Interface variants of an antibody Fv against a YcfA family protein

The target was a small protein of the YcfA family, with the sequence: MKKISPTDWKTQVRIFEKAGCTFIRQSGDHLIFHHPSAKRAVVIPRYDEVPVTIILNNMKTIGMTREDYLRQIHE

Its binding site spanned a helical face (Trp9, Lys10, Val13, Arg14, Glu17), neighbouring strands (Thr22, Phe23, Gln26, Leu31, Phe33) and loop residues including Gly20, Pro36 and Arg46.

The starting binder was an antibody Fv: VH: QVQLQESGPGLVKPSQTLSLTCSFSGFSLPSNYYGLGWIRQPSGKGLEWLAHIHWDDSKNYNPSLKSRLTISKDTSKNQVSLKITSVTAADTAVYFCAHSWFPSQPYRYWGQGTLVTVSS VL: DIQMTQSTSSLSASVGDRVTITCRASQSIGINLNWYQQKPGKAVKLLIYYAEVDFSGVPSRFSGSGSGTDYTLTISSLQQEDFATYFCQQSLSSSTTFGQGTKLEIK

The two are predicted to dock like this:
């Protein structure tokens, strides 16, 4: 029914900040975020359409479930 | 609801120490997102950042004022305090406390400010 | 130290106008640019952060753009409640600085 779909980069920033990520720096077209529970950075490219593969990888990095993500996207 | 409230003396004489307190509530945050800063605004002028304190007690100060500033926290009372020593008329301003996770982050929630006048 | 310059200190406009407010950084700051609104006697409100991200509850008529050193805040159709002073802020360094402000007044 509801799927994880591409979004713009600003939507990704809002979702991952609510999940506890903190912006660190920009590297080219990529925004680098830290999460205290994560072993590696969350990376959000400044695309108008962020691919689902990137979204899923960032969710995995911080331990965000599909259910939590979908709750966040609908606010 | 995030709420921030400044309190201060209203009037302070020159050369004295100005003490300000920010009381806060409504943060549903892990401890690593807890930070408060102080910003001031002289009448009819812009905003001047003063200091920030993180929950882990890391502190950052405006370099031009650093020798006169002390920021501290009392987590049991949900309070952050700022002291400014040796005040002059130039320290007359509205003083705001505001929430930011770290000093290099946006200030997301602000108090209404408290006016402090330095006058003999 | 990173200086933030708002070259226009005061700007007059009418309800319904499209308004742009500009801010320039003394060095490249990337997305580390935030916009605030201040009304007399009121708490300061965050409008836009990371140059372009709308803060919670901000009306859609507010938008931010820019990168590098040049940034703009745009109000697409000015409302009566938008008459205020607007500040930019760099958050690249831990020693954050604000622009001088741009006061938006009724024409």
């Amino acid at each position: 029914m509801k799927k994880i779909s591409p979004t713009d980069w600003k939507t990704q920033v809002r979702i991952f900040e609510k999940a506890g990520c903190t912006f660190i720096r920009q590297s080219g077209d990529h925004l680098i975020f830290h999460h205290p529970s994560a072993k590696r950075a969350v990376v959000i490219p400044r695309y108008d359409e962020v691919p689902v593969t990137i979204i899923l990888n960032n969710m995995k990095t911080i331990g965000m479930t599909r259910e939590d993500y979908l709750r966040q996207i609908h606010e | 609801q995030v709420q921030l409230q400044e309190s201060g003396p209203g009037l302070v004489k020159p050369s004295q120490t100005l003490s300000l307190t920010c009381s806060f509530s409504g943060f549903s945050l892990p401890s690593n997102y807890y930070g408060l800063g102080w910003i001031r605004q002289p009448s009819g002028k812009g905003l001047e950042w003063l200091a920030h304190i993180h929950w882990d007690d890391s502190k950052n100060y405006n370099p031009s004022l650093k020798s006169r500033l002390t920021i501290s926290k009392d987590t049991s009372k949900n309070q952050v305090s700022l002291k400014i020593t040796s005040v002059t008329a130039a320290d007359t301003a509205v003083y705001f406390c505001a929430h930011s996770w770290f000093p290099s982050q946006p200030y997301r929630y602000w108090g209404q400010g408290t006016l402090v006048t330095v006058s003999s | 130290d990173i200086q933030m310059t708002q070259s226009t200190s005061s700007l007059s406009a009418s309800v319904g106008d499209r308004v742009t407010i500009t801010c320039r950084a003394s060095q490249s700051i990337g997305i580390n640019l935030n916009w605030y609104q201040q009304k007399p006697g009121k708490a300061v409100k965050l409008l836009i952060y990371y140059a372009e991200v709308d803060f919670s509850g901000v009306p859609s008529r507010f938008s931010g753009s820019g990168s590098g050193t040049d940034y703009t805040l745009t109000i697409s159709s000015l409302q009566q409640e938008d008459f205020a002073t607007y500040f930019c802020q760099q958050s690249l360094s831990s020693s954050t600085t604000f622009g001088q402000g741009t006061k938006l007044e009724i024409k």

Binder residues are marked VH or VL and numbered sequentially along each chain; unmarked residues belong to the target. All structures and binding effects were computed, not measured, and may be mistaken. Each mutant was made from, and compared with, the best design so far, called the incumbent.

Mutant 1. VL Y49H replaced a framework tyrosine that lay against Glu17 and hydrogen-bonded to it. In the modelled complex, this mutant bound less favorably than the starting design. No reliable pose emerged, but the shorter histidine may have fallen short of the carboxylate.

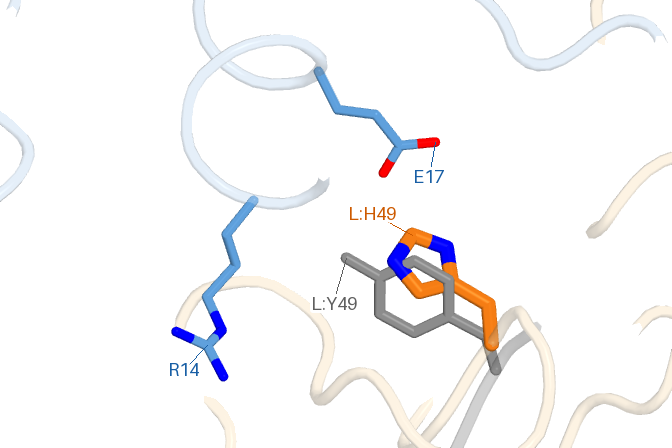
VL Y49H near Arg14 and Glu17, with the old side chain gray, the new one orange and target residues blue. In every panel, a dashed line is a polar contact in that particular model; the description keeps to bonds found in a majority of the models.

Mutant 2. VL V53F enlarged a CDR-L2 valine that nestled against Trp9, Lys10 and Arg14. The swap left the Fv a weaker predicted binder. Its placement was uncertain; a phenyl ring was perhaps too bulky so close to the helix.

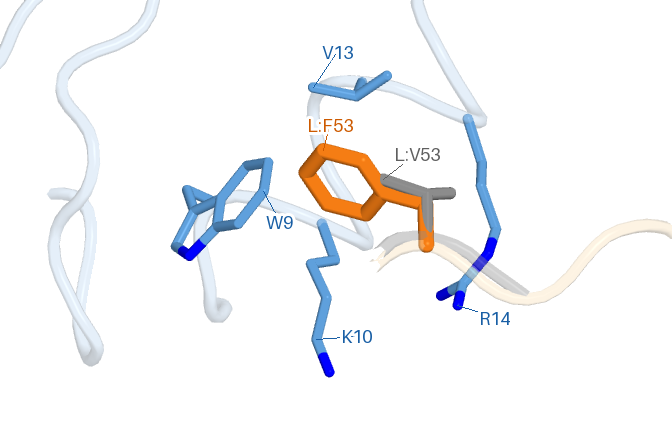
VL V53F laid onto the incumbent's pose, with Trp9, Lys10, Val13 and Arg14.

Mutant 3. VL I31V trimmed a CDR-L1 isoleucine that touched Phe23, Leu31 and Arg46 and hydrogen-bonded through its backbone to Gln26. The resulting sequence was predicted to bind more tightly and became the incumbent. Valine kept the hydrogen bond and exchanged packing against Phe23 for packing against Gln26, suggesting that a smaller branched side chain seated the loop more comfortably.

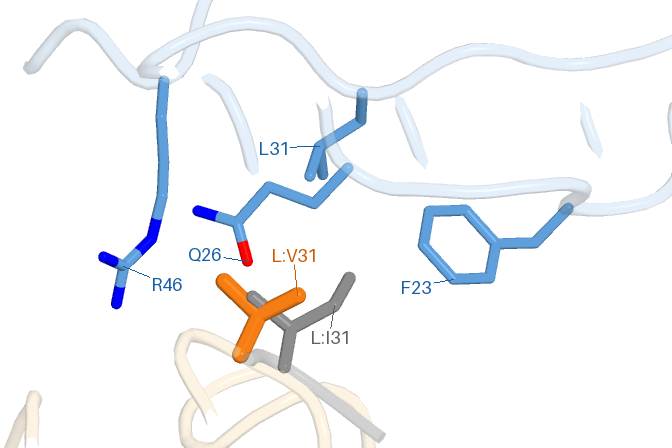
VL I31V among Phe23, Gln26, Leu31 and Arg46.

Mutant 4. VH Q105L replaced a CDR-H3 glutamine hydrogen-bonded to the Phe23 backbone, and VL Y49L replaced the tyrosine bonded to Glu17. With both installed, the Fv was predicted to be a far inferior binder. No dependable pose was obtained. Leucine's side chain can form neither hydrogen bond, although the two effects could not be separated.

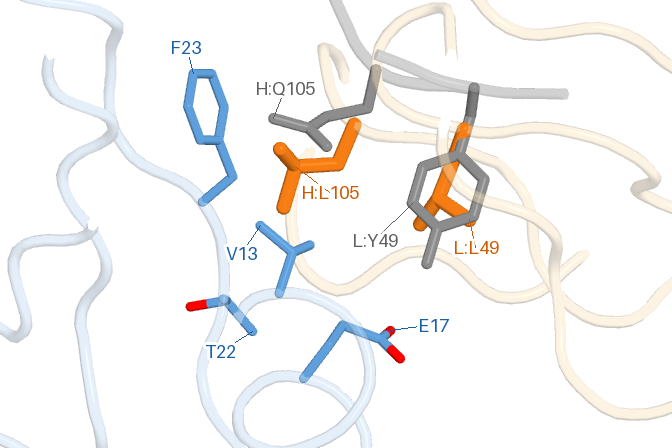
VL Y49L and VH Q105L with Val13, Glu17, Thr22 and Phe23.

Mutant 5. VH Q105N shortened the glutamine bonded to the Phe23 backbone by one methylene. This mutant was expected to bind far more strongly and was carried forward. Asparagine preserved the bond, while VH Phe102 gained contact with Ile24 and VL Tyr50 with Trp9. The shorter amide may have let CDR-H3 settle nearer the strand.

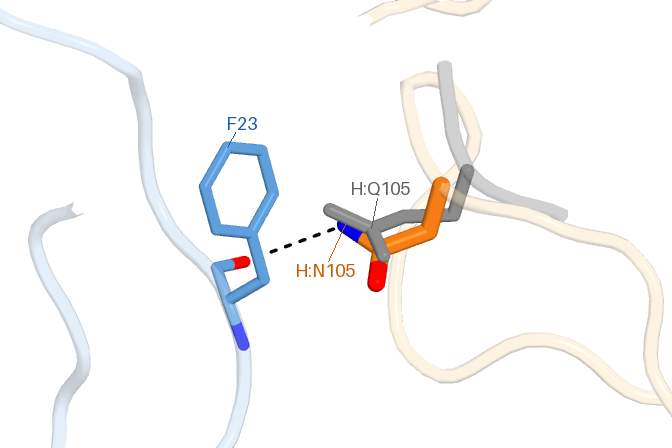
VH Q105N beside Phe23.

Mutant 6. VH N105H and VH R108Y changed two CDR-H3 residues, the first bonded to the Phe23 backbone and the second salt-bridged to Glu17. When they were introduced, computed binding declined sharply. Histidine kept the backbone bond and leaned on Phe23, while tyrosine hydrogen-bonded to Glu17. Both contacts gained in mutant 5 disappeared. Losing the charge pair was a plausible cause, but neither swap was tested alone.

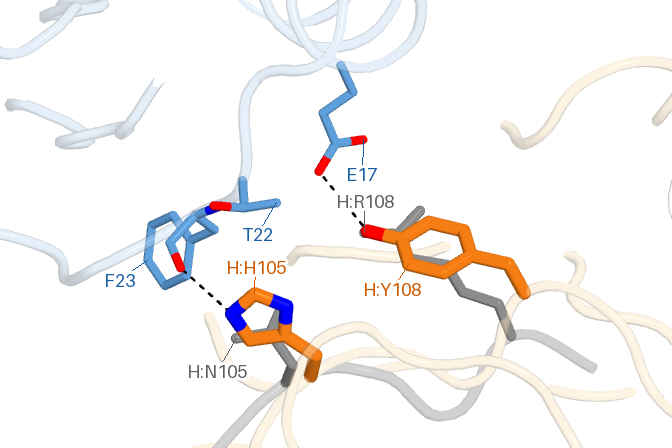
VH N105H and VH R108Y with Glu17, Thr22 and Phe23.

Mutant 7. VL Y50W enlarged a CDR-L2 tyrosine that touched Trp9, Val13, Glu17, Phe23 and Phe33 and hydrogen-bonded to Glu17. In the modelled complex, the mutant bound far less favorably than the incumbent. It could not be placed reliably. Tryptophan lacks the hydroxyl and may have crowded the space between helix and strands.

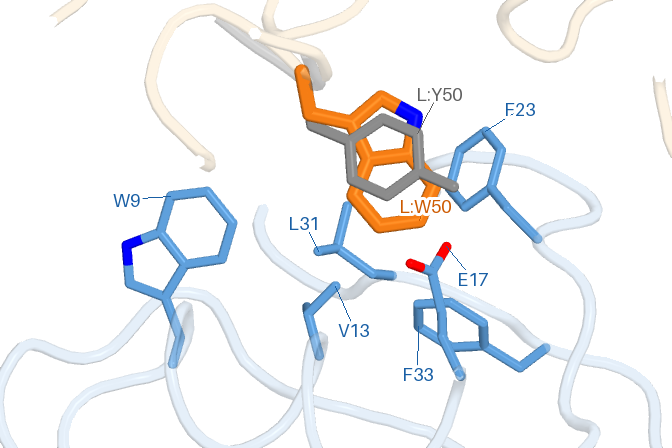
VL Y50W among Trp9, Val13, Glu17, Phe23, Leu31 and Phe33.

Mutant 8. VL V31I restored isoleucine where valine contacted Gln26, Leu31 and Arg46. The swap left the Fv a much weaker predicted binder. Isoleucine kept those contacts and reached Phe23 again; elsewhere, VH Tyr33 met Thr22 and VL Tyr50 lost Trp9. Together with mutant 3, this suggested that the extra carbon disturbed the fit despite touching more of the target.

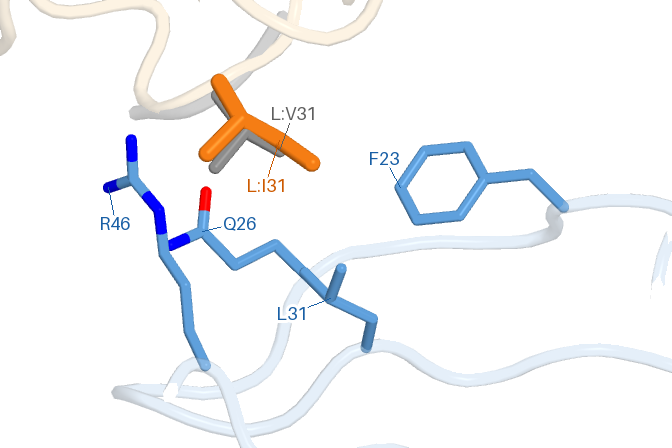
VL V31I among Phe23, Gln26, Leu31 and Arg46.

Mutant 9. VH R108N put a short, neutral amide in place of the arginine salt-bridged to Glu17. This sequence was predicted to bind far more loosely. Its pose was unresolved, but asparagine presumably lacked both the charge and the reach to pair with the glutamate.

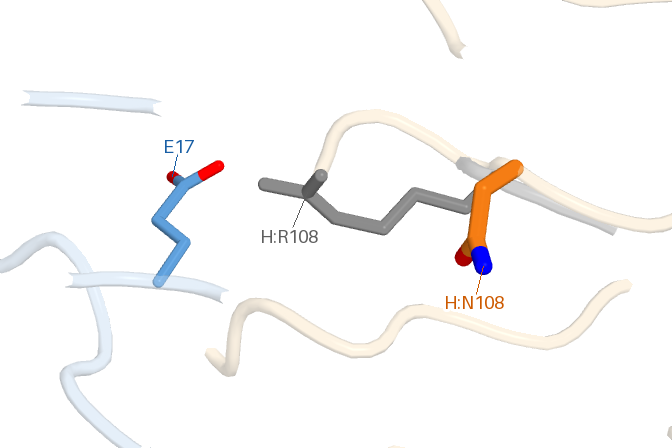
VH R108N laid onto the incumbent's pose, beside Glu17.

Mutant 10. VH F102I replaced a CDR-H3 phenylalanine resting on Ile24. With it installed, the Fv was modelled as a markedly inferior binder. Isoleucine touched Thr22 instead, VH Asn105 lost its bond to Phe23, and VH Tyr33 gained packing against Thr22 and His34 and a hydrogen bond to the latter. Exchanging a flat ring for a branched chain may have shifted the loop along the strand.

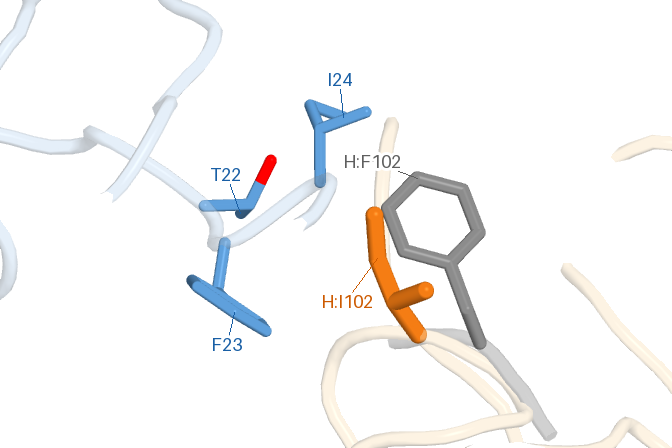
VH F102I with Thr22, Phe23 and Ile24.

Mutant 11. VL Y50I replaced the tyrosine that linked Glu17 to the hydrophobic patch around Phe23. The mutant was expected to bind far less strongly. Isoleucine touched Trp9, Phe23, Leu31 and Phe33 but neither Val13 nor Glu17. VL Val53 traded Arg14 for Val13, and VH Tyr33 met His34. Hydrophobic packing alone apparently could not substitute for the ring and its hydroxyl.

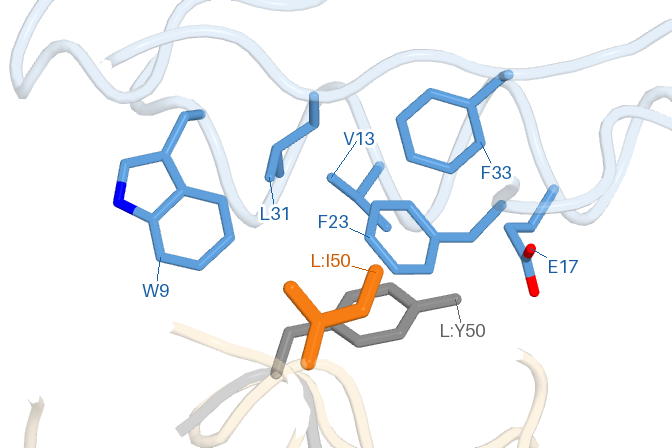
VL Y50I among Trp9, Val13, Glu17, Phe23, Leu31 and Phe33.

Mutant 12. VH R108H exchanged the arginine paired with Glu17 for histidine. When it was introduced, predicted binding fell steeply. Histidine made no lasting target contact, while VH Phe102 gained Thr22 and VL Tyr50 lost Trp9. Histidine is shorter and mostly neutral, so this result, like the other swaps here, pointed to a need for a long, positive side chain.

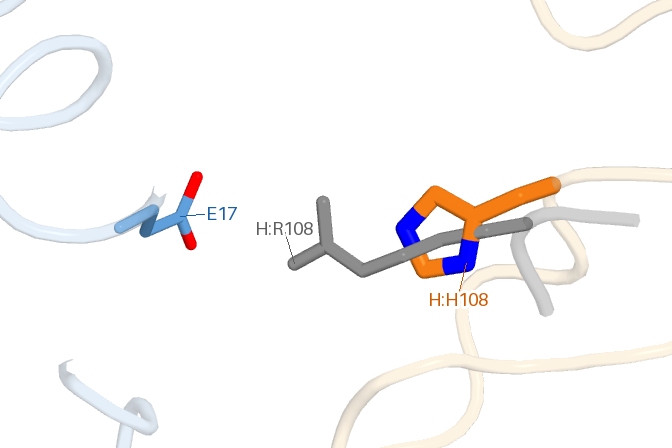
VH R108H beside Glu17.

Mutant 13. VL Y50V put a small aliphatic residue in place of the tyrosine spanning the hydrophobic patch and Glu17. In the modelled complex, binding was far less favorable. No trustworthy pose resulted. Since larger and smaller replacements had all fared poorly, tyrosine's combination of shape and hydroxyl appeared to matter.

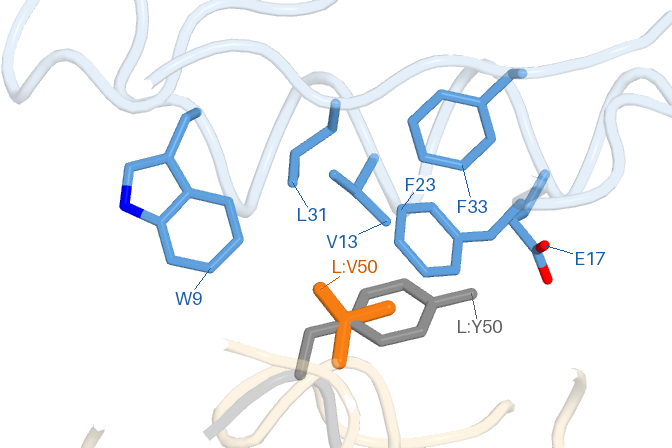
VL Y50V among Trp9, Val13, Glu17, Phe23, Leu31 and Phe33.

Mutant 14. VH Y33Q replaced a CDR-H1 tyrosine lying on Pro36, and VH S104N replaced a CDR-H3 serine with no persistent target contact. The pair left the Fv a stronger predicted binder, and it became the incumbent. Glutamine settled against Gly20 and Thr22, while asparagine found no stable partner. VH Phe102 lost Ile24 and VL Tyr50 lost Trp9, so those contacts seemed dispensable. The slimmer glutamine may have suited this edge of the site, but neither swap could be credited alone.

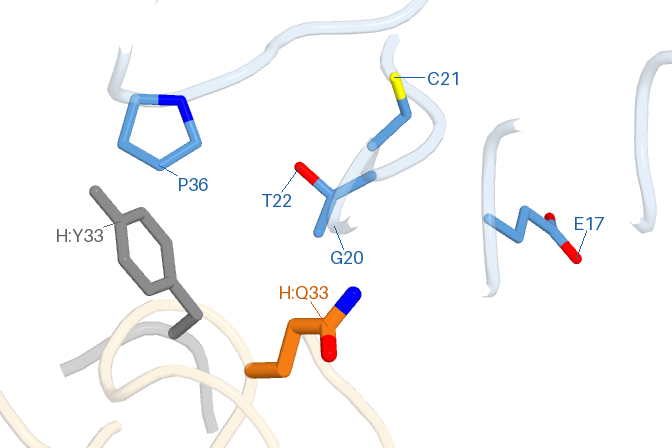
VH Y33Q with Glu17, Gly20, Cys21, Thr22 and Pro36.

Mutant 15. VL V31E put a charge where valine met Gln26, Leu31 and Arg46, and VL E52D shortened a CDR-L2 glutamate that touched Trp9 and salt-bridged to Arg46. The sequence containing both was predicted to bind much more loosely. Its contacts could not be assigned with confidence. A carboxylate beside Leu31, a shorter reach toward Arg46, or both may have been responsible.

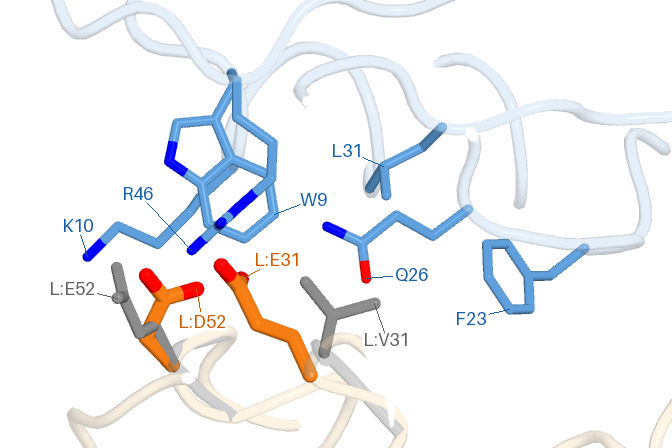
VL V31E and VL E52D laid onto the incumbent's pose, with Trp9, Lys10, Phe23, Gln26, Leu31 and Arg46.

Mutant 16. VH Q33N shortened the glutamine touching Gly20 and Thr22, and VH W101K replaced a CDR-H3 tryptophan lying across Glu17 and Thr22. With both installed, the Fv was computed to be an inferior binder. Asparagine held no consistent contact, while lysine touched Thr22 and hydrogen-bonded to it. VH Asn104 gained a bond to the Ile24 backbone, and the VL Asp54 backbone lost its bond to Arg14. Reduced packing at either swapped position could have contributed.

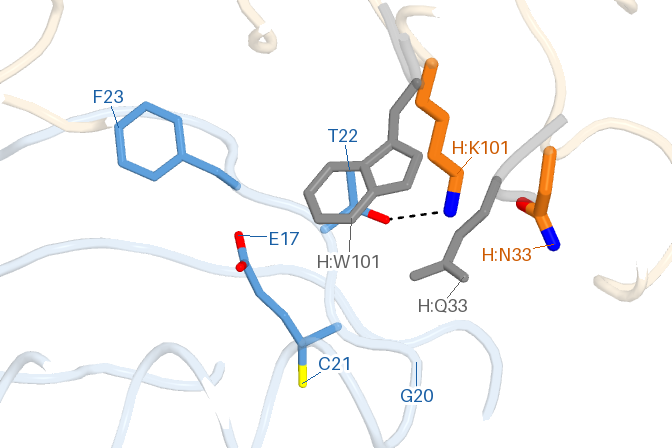
VH W101K and VH Q33N with Glu17, Gly20, Cys21, Thr22 and Phe23.

Mutant 17. VH W101K alone replaced the tryptophan on Glu17 and Thr22. This mutant was expected to bind less strongly than the incumbent. Lysine again touched and bonded to Thr22 but formed no salt bridge with Glu17, and VH Gln33 lost Thr22. The new hydrogen bond apparently did not compensate for the broad indole surface.

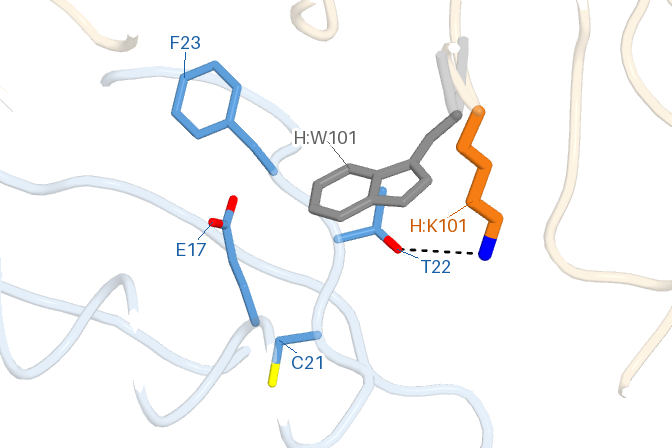
VH W101K with Glu17, Cys21, Thr22 and Phe23.

The best design overall was mutant 14, which carried VL I31V, VH Q105N, VH Y33Q and VH S104N. It was predicted to bind far better than the start, with a confidently modelled interface. Its sequence was: VH: QVQLQESGPGLVKPSQTLSLTCSFSGFSLPSNQYGLGWIRQPSGKGLEWLAHIHWDDSKNYNPSLKSRLTISKDTSKNQVSLKITSVTAADTAVYFCAHSWFPNNPYRYWGQGTLVTVSS VL: DIQMTQSTSSLSASVGDRVTITCRASQSIGVNLNWYQQKPGKAVKLLIYYAEVDFSGVPSRFSGSGSGTDYTLTISSLQQEDFATYFCQQSLSSSTTFGQGTKLEIK

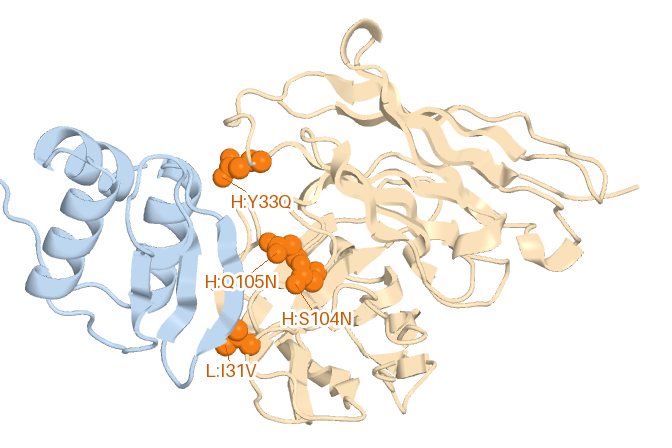
The final complex, with the target pale blue, the binder pale orange and side chains that differ from the start as orange spheres.

The predictions favored a binder that surrounded Glu17 with a long positive side chain at VH Arg108, hydrogen-bonding rings at VL Tyr49 and VL Tyr50, and a broad aromatic face at VH Trp101. VL Tyr50 also covered Val13, Phe23 and Phe33. Compact hydrophobic residues suited VL Val31 and VL Val53, while the acidic VL Glu52 and VL Asp54 paired with Arg46 and Arg14, respectively, though neither was tested alone.

Along the strand, the predictions preferred a short amide at VH Asn105 and a ring at VH Phe102. Neither kept a steady target contact in the final model, so contacts did not fully explain their value. VH Gln33 and VH Asn104 were supported only as a pair. The changes to avoid were replacing any partner of Glu17, adding bulk at either VL valine, and exchanging the interface aromatics for aliphatic side chains.